# Fitting a nanobody to a B box-type protein

A surface built from loop, strand and helix poses a mixed chemical problem. A binder has to cover hydrophobic side chains while compensating any backbone groups and charges it takes away from water. The target here, a B box-type domain-containing protein from Thermoprotei, presents such a surface.

Target sequence: MLCEICEALEAVGQCRLCGRYVCSTHIGVDGICSICREALCRICYQRLSISSCLVCGRVVCRECSIELQPSIRVCRECYDKLLNDKAYVKYRRFLRRFVREWEKENASELREDLHG

Starting nanobody (VHH): QVQLVETGGGLVQTGGSLRLSCKASGRTSSILSEGWFRQAPGKERDFVAKIIWGLGTTTYADSVKGRFTISRDNASNMVYLLMNNLKPEDTAVYYCAASRFFLLEATAAENFQYWGQGTQVTVSS

Predicted complex (target, then binder):
Amino acid sequence: MLCEICEALEAVGQCRLCGRYVCSTHIGVDGICSICREALCRICYQRLSISSCLVCGRVVCRECSIELQPSIRVCRECYDKLLNDKAYVKYRRFLRRFVREWEKENASELREDLHG
Amino acid sequence: QVQLVETGGGLVQTGGSLRLSCKASGRTSSILSEGWFRQAPGKERDFVAKIIWGLGTTTYADSVKGRFTISRDNASNMVYLLMNNLKPEDTAVYYCAASRFFLLEATAAENFQYWGQGTQVTVSS
């Protein structure tokens, strides 16, 4: 069976995240293929990401992030800083306002897109 | 889609001043931080300054701190870089950049999704 990524070398294993059969070049020692590795959560490097952190931009899995509103996520590291770091207290208040204003604005834009 | 257009580049003598402008258009409500980068010939694109939407918090590269000032006019969606006491080593193409994320601490170019086409700044001896 040929590698499902390169189609040139014999497959030597199966990716534990996506199930692709891949060659030794396209699978890491942790059993994750090169395609899945590009989508790994930047906090844990164990699970595939589902979104990006609004604060830092890193892609994150569900377990390494907090959902503030639909479509709005913050990674656990940024969330901890917002809660516990005195330098970030005023930013926490601003972020709460931003989330409320963002939700109002996007609801309006979605309605305009549907009718326009 | 966001479009960024820089203006204000040019030739200036050592010790002189220049103000760069960046106009954002399109879906500008998605922009949460804006900044300036520069690239000298044969070098990588280097961070210069950034400003966070809302709070107005600014960050500067050490090499320009005290000489350069980033500011923003919210009504016009304009971002400015006032460059004072210019030196020959400030010669570069200056790029306006914008990010969909706040970037409280990050200054790497990979964190910015929108880029202008650049404007040349040349500082003569």

All structures and binding outcomes here are computer predictions, not measurements. Numbering runs sequentially along each chain rather than following an antibody scheme.

## Trial 1: L55F/F102L/A106N

Leu55 in CDR2 gains a ring, while in CDR3 Phe102 loses one and Ala106 becomes an amide. The starting design has no reliable pose from which to read their contacts.

Predicted binding is stronger, and this becomes the working design. Binder Phe55 lies against target Lys90, Tyr91 and Phe94 on the helix. Binder Leu102 makes a main-chain hydrogen bond with target Leu54 and nestles against target Val55, Phe94 and Leu95, while binder Asn106 grazes target Cys56. Hydrophobic burial probably helps, though no single edit can take the credit.

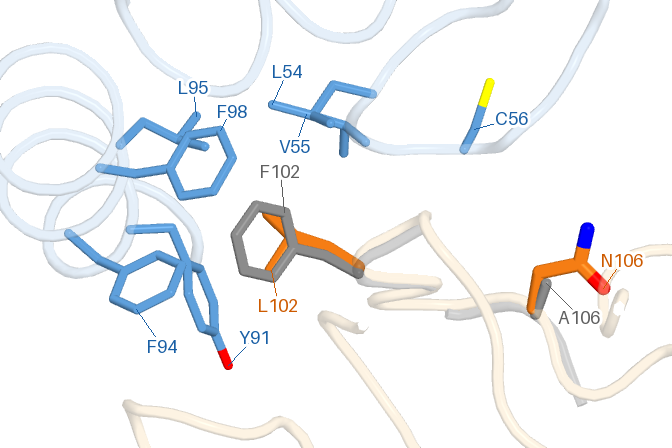
F102L and A106N near target Leu54, Val55, Cys56 and Phe94, with old side chains gray, new ones orange and target residues blue. Here and below, any dashes link polar atoms that lie close in one sampled model; only those that persist from model to model count as bonds in the text.

## Trial 2: L32R/F55I/L102T

Leu32 in CDR1, which rests on target Leu54 and Phe98, takes on a charge. Binder Phe55 and Leu102, both touching target Phe94, become beta-branched.

The variant is a far poorer predicted binder, with no dependable pose. Disturbing three hydrophobic contacts together is the likely cost.

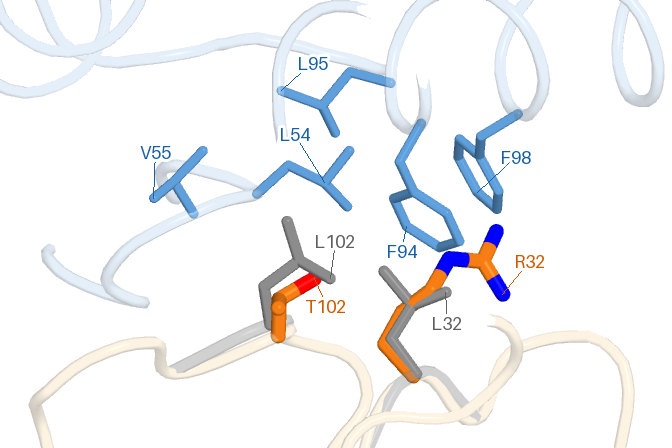
L102T and L32R, overlaid on the working design's pose beside target Leu54, Phe94 and Phe98.

## Trial 3: F101K

Lysine replaces Phe101 in CDR3, whose ring covers target Ser52, Cys53, Leu54 and Gly57.

The edit is expected to reduce affinity, and the binder's placement becomes uncertain. In this background, a flexible charged chain apparently cannot stand in for the ring.

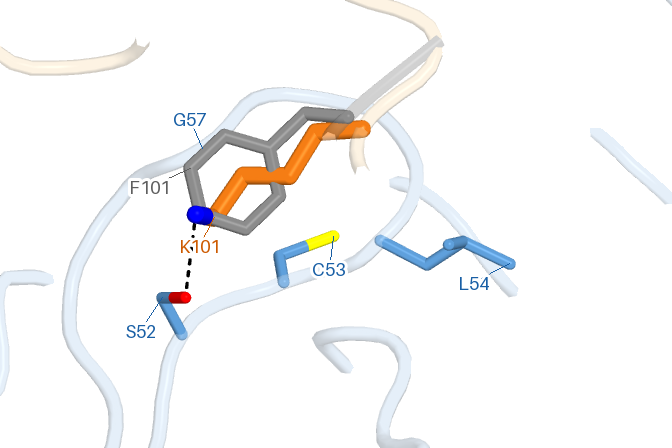
F101K beside target Ser52, Cys53, Leu54 and Gly57.

## Trial 4: L103G

Leu103 in CDR3, which pairs its backbone with that of target Val55, loses its side chain.

Predicted binding is much weaker, and no clear pose emerges. The hydrogen bond needs no side chain, so the contacts do not explain this; glycine may loosen the loop in this setting.

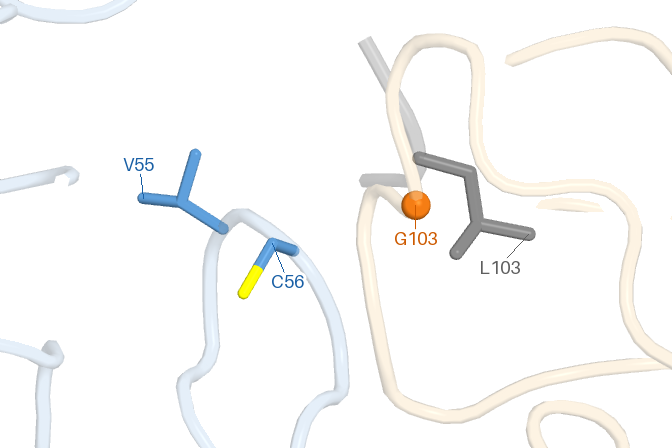
L103G beside target Val55 and Cys56.

## Trial 5: F55V/T57S/L102I/L104R

Binder Phe55 and Leu102, both on the target helix, become beta-branched, and binder Thr57, which brushes target Tyr91, loses a methyl. Arginine replaces binder Leu104, seated among target Val55, Tyr88 and Tyr91.

The modelled interface deteriorates sharply, leaving no trustworthy pose. A lost ring and a charge in a hydrophobic niche are both plausible causes.

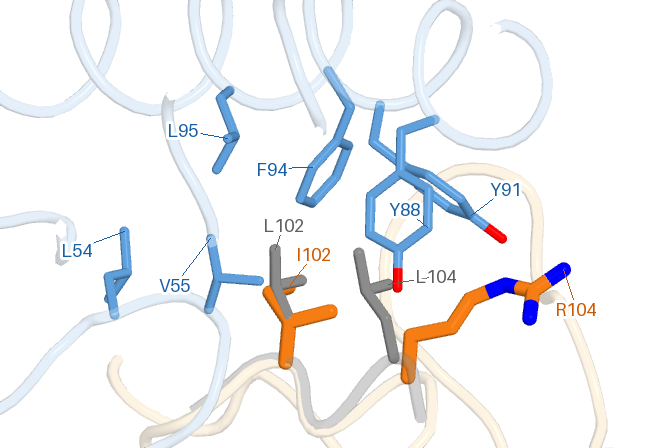
L102I and L104R, overlaid on the working design's pose near target Val55, Tyr88, Tyr91 and Phe94.

## Trial 6: G54E/T57D/F101K/L103G

In CDR2, acids replace Gly54 and Thr57, which only skim target Phe94 and Tyr91, respectively. The edits to binder Phe101, over the target strand, and Leu103, bonded to target Val55, return alongside them.

This is a better predicted binder, and all four edits enter the working design. The pose shifts. Binder Glu54 leans on target Phe94 and forms a salt bridge with target Arg97, while binder Asp57 pairs with target Lys90 and hydrogen-bonds to target Tyr91.

In CDR3, Lys101 hydrogen-bonds to target Ser52 and lies along target Leu54 and Gly57, and Gly103 keeps the backbone bond. Binder Asn106 gains a hydrogen bond to the backbone of target Cys56, and binder Glu110 a salt bridge to target Arg42.

F101K and L103G each weaken predicted binding alone, so context matters. The acids, by matching the helix's positive charges, may favor a pose that accommodates them.

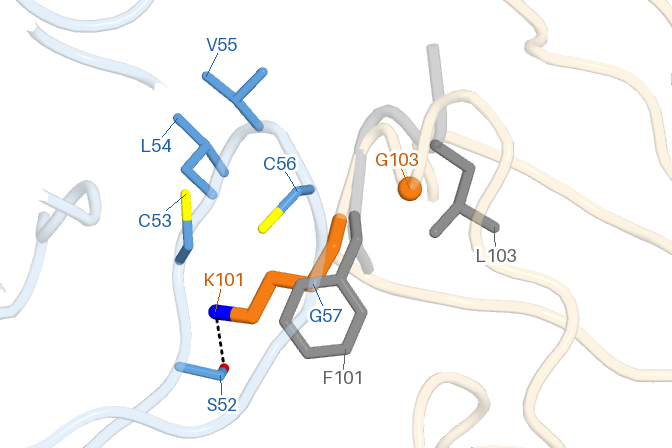
F101K and L103G along target Ser52 through Gly57.

## Trial 7: D57M

Methionine replaces binder Asp57, the partner of target Lys90 and Tyr91.

A large loss of affinity is expected, and the pose is no longer well defined. This isolated edit suggests that the carboxylate matters, since methionine cannot form the salt bridge.

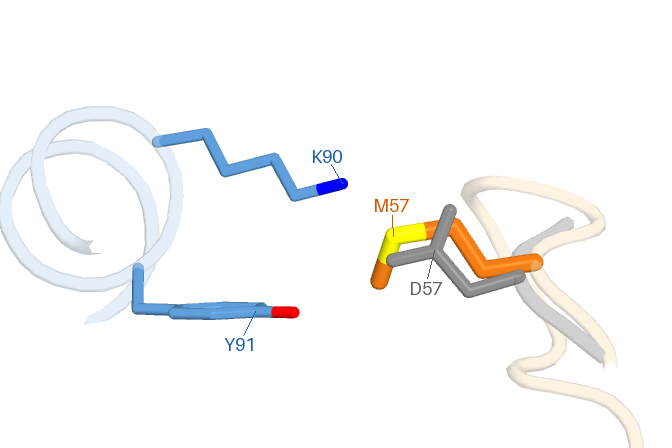
D57M, overlaid on the working design's pose beside target Lys90 and Tyr91.

## Trial 8: L102M/N106D/E110D

Binder Leu102, against target Val55 and Phe94, becomes unbranched. Binder Asn106, bonded to target Cys56, turns acidic, and binder Glu110, paired with target Arg42, is shortened.

Predicted binding falls steeply, with no reliable placement. Aspartate lacks the amide's hydrogen-bond donor at 106 and may fall short at 110, though altered packing at 102 could also contribute.

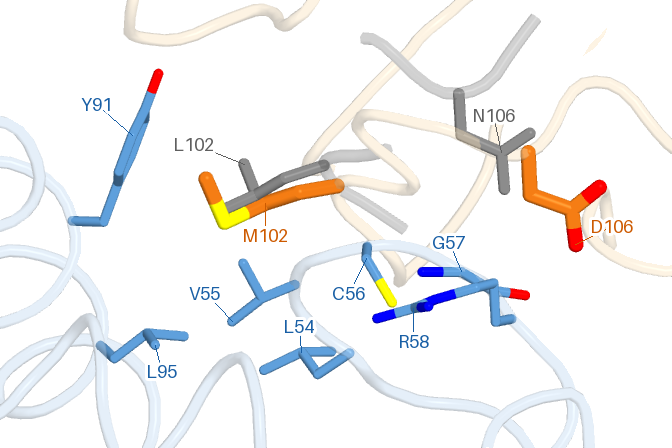
L102M and N106D near target Val55, Cys56, Arg58 and Tyr91.

## Trial 9: R27Q/F55N/G103I

Arg27 in CDR1 has no lasting target contact, binder Phe55 covers target Lys90, Tyr91 and Phe94, and binder Gly103 bonds to target Val55. The first two become amides and the third isoleucine.

The result is a much poorer predicted binder. Its Asn55 only grazes target Tyr91, and although Ile103 keeps the backbone bond, the Asn106 hydrogen bond and Glu110 salt bridge disappear. Lost aromatic packing and a disturbed CDR3 may both be responsible.

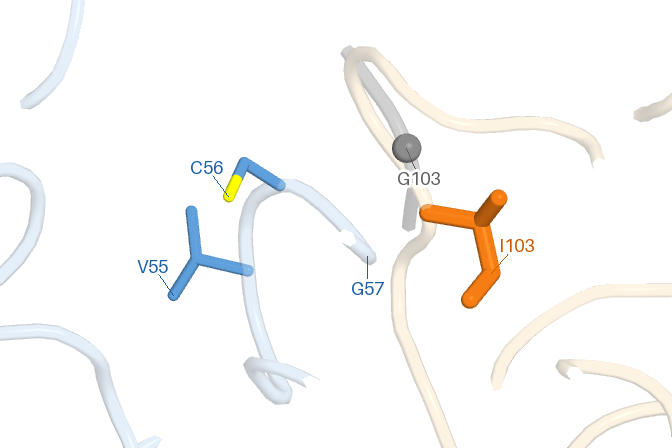
G103I beside target Val55, Cys56 and Gly57.

## Trial 10: E34M/E54A/K101N/N111F

These edits remove the charges of binder Glu54, paired with target Arg97, binder Lys101, bonded to target Ser52, and Glu34 in CDR1, which has no regular target partner. Binder Asn111, at the fringe of target Cys56 and Gly57, becomes aromatic.

The modelled interface deteriorates greatly, and the nanobody sits differently. Its Ala54 meets target Tyr79, its Phe111 meets target Leu114, and its Met34 and Asn101 make no consistent contact. The lost polar pairings probably help specify the earlier pose.

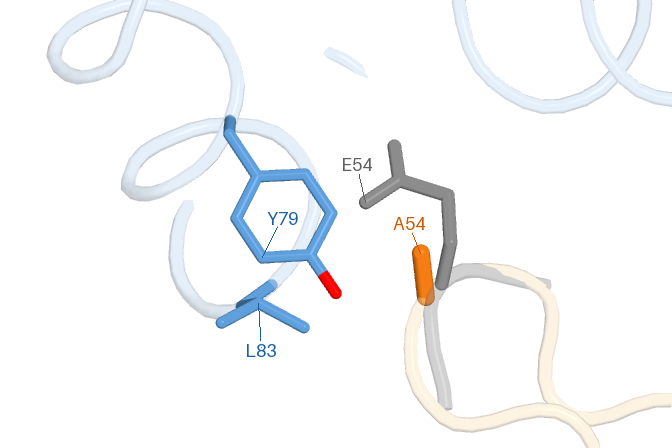
E54A near target Tyr79 and Leu83, with the earlier binder overlaid on the variant's pose.

## Trial 11: F55W

Binder Phe55, lying on target Lys90, Tyr91 and Phe94, grows into tryptophan.

Predicted binding is weaker. The indole touches the same residues, but binder Asp57 loses its hydrogen bond to target Tyr91, perhaps a sign that the larger ring crowds this patch.

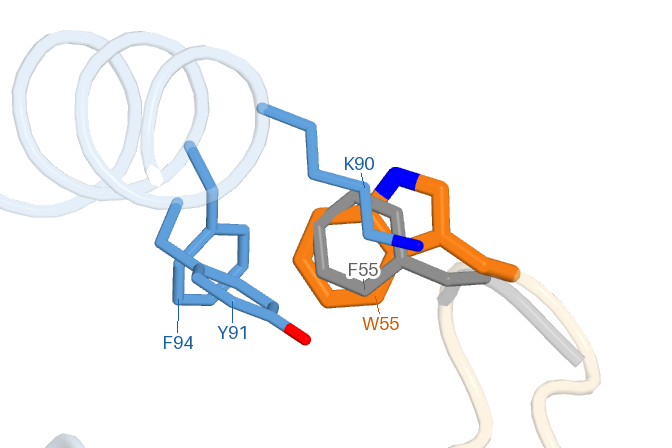
F55W beside target Lys90, Tyr91 and Phe94.

## Trial 12: L32M/L102I/L104F/E110K

Binder Leu32, Leu102 and Leu104, which share the hydrophobic surface around target Leu54, Val55, Tyr91 and Phe94, all change shape. Binder Glu110 reverses its charge opposite target Arg42.

Together these are expected to reduce affinity severely, and no convincing pose remains. Charge repulsion is a reasonable suspect, but cannot be separated from the packing changes.

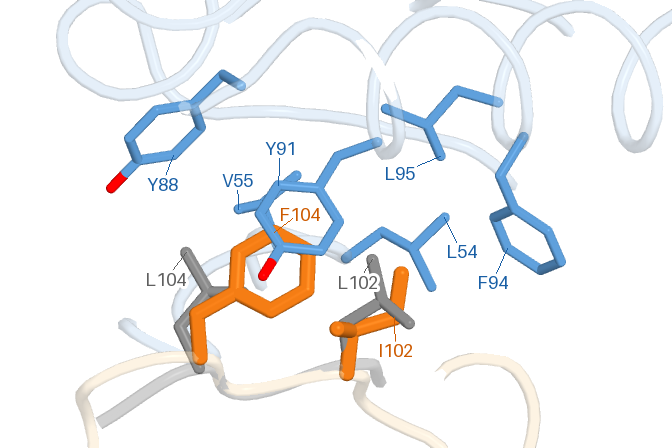
L104F and L102I near target Val55, Tyr88, Tyr91 and Phe94.

## Trial 13: N111V

Valine replaces Asn111 in CDR3, which makes only glancing contact with target Cys56 and Gly57.

The modelled interface improves, and the edit joins the working design. Binder Val111 settles against target Gly57, where the absence of a side chain plausibly leaves room for a compact nonpolar group.

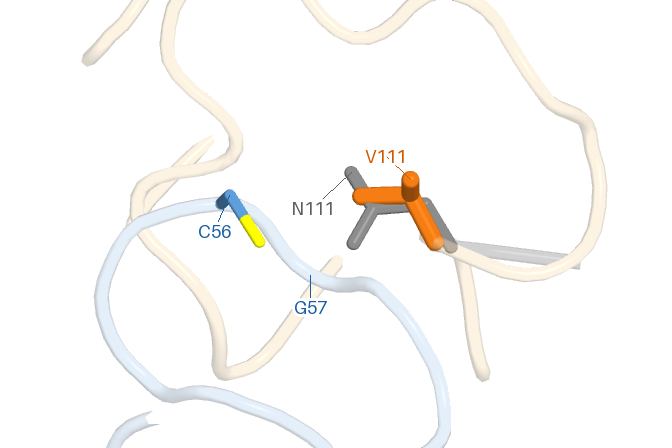
N111V beside target Cys56 and Gly57.

## Trial 14: G103R/L104F/N106H

Three CDR3 residues grow: Gly103, bonded to target Val55; Leu104, against target Val55, Tyr88 and Tyr91; and Asn106, bonded to target Cys56.

Predicted binding is far weaker, and the pose is unresolved. This stretch follows the target loop closely and may lack room for so much added bulk.

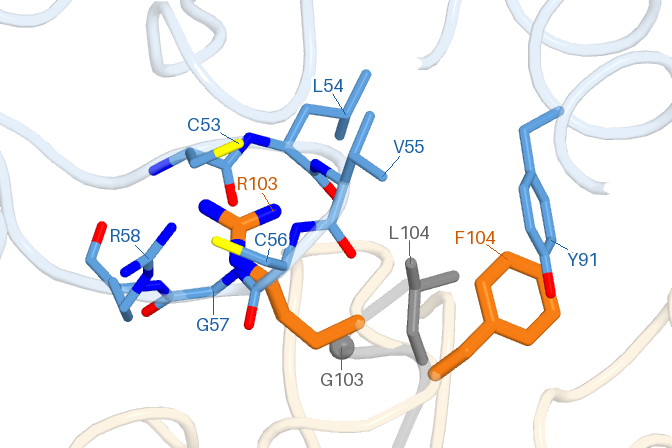
G103R and L104F, overlaid on the working design's pose near target Val55, Cys56 and Tyr91.

## Trial 15: D57T/K101F/L102F/G103L

Four binder residues revert to their starting identities: Asp57, paired with target Lys90, and Lys101, Leu102 and Gly103, hydrogen-bonded to target Ser52, Leu54 and Val55, respectively.

This gives a far poorer predicted binder that cannot be placed with confidence. The retained edits evidently do not suffice, perhaps because a salt bridge and the fit of CDR3 are lost together.

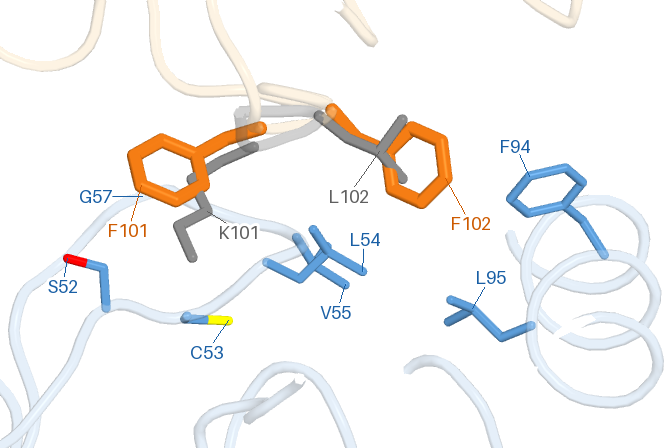
K101F and L102F near target Ser52, Leu54, Val55 and Phe94.

## The resulting design and what the target favors

The best design comes from trial 13 and carries G54E/L55F/T57D/F101K/F102L/L103G/A106N/N111V. Its predicted binding is far stronger than that of the start, although the modelled interface is only moderately certain.

Final sequence: QVQLVETGGGLVQTGGSLRLSCKASGRTSSILSEGWFRQAPGKERDFVAKIIWEFGDTTYADSVKGRFTISRDNASNMVYLLMNNLKPEDTAVYYCAASRKLGLENTAAEVFQYWGQGTQVTVSS

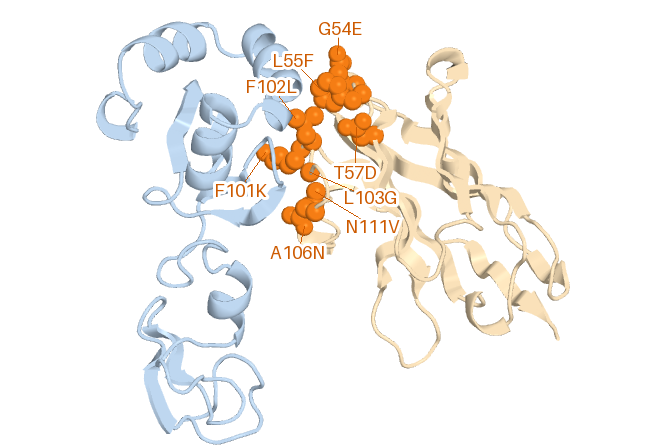
The final complex, with the target pale blue, the binder pale orange and side chains that differ from the start as orange spheres.

On the target helix, the predictions favor a phenyl ring flanked by acids: binder Phe55 over target Tyr91 and Phe94, with binder Glu54 and Asp57 reaching target Arg97 and Lys90. Binder leucines at 32, 102 and 104 cover the adjoining hydrophobic surface.

Along the target's strand and loops, they favor backbone pairing through binder 102 and 103, an amide at 106 for target Cys56, glutamate at 110 for target Arg42, and a small hydrophobe at 111 for target Gly57. Binder Lys101 and Gly103 are supported only as a pair accompanied by the CDR2 acids.

Single edits argue against tryptophan at binder 55 and against trading the acid at 57 for methionine. Combined edits argue, less specifically, against removing the ring at 55, reshaping or charging the three leucines, shortening or reversing the acid at 110, and crowding CDR3.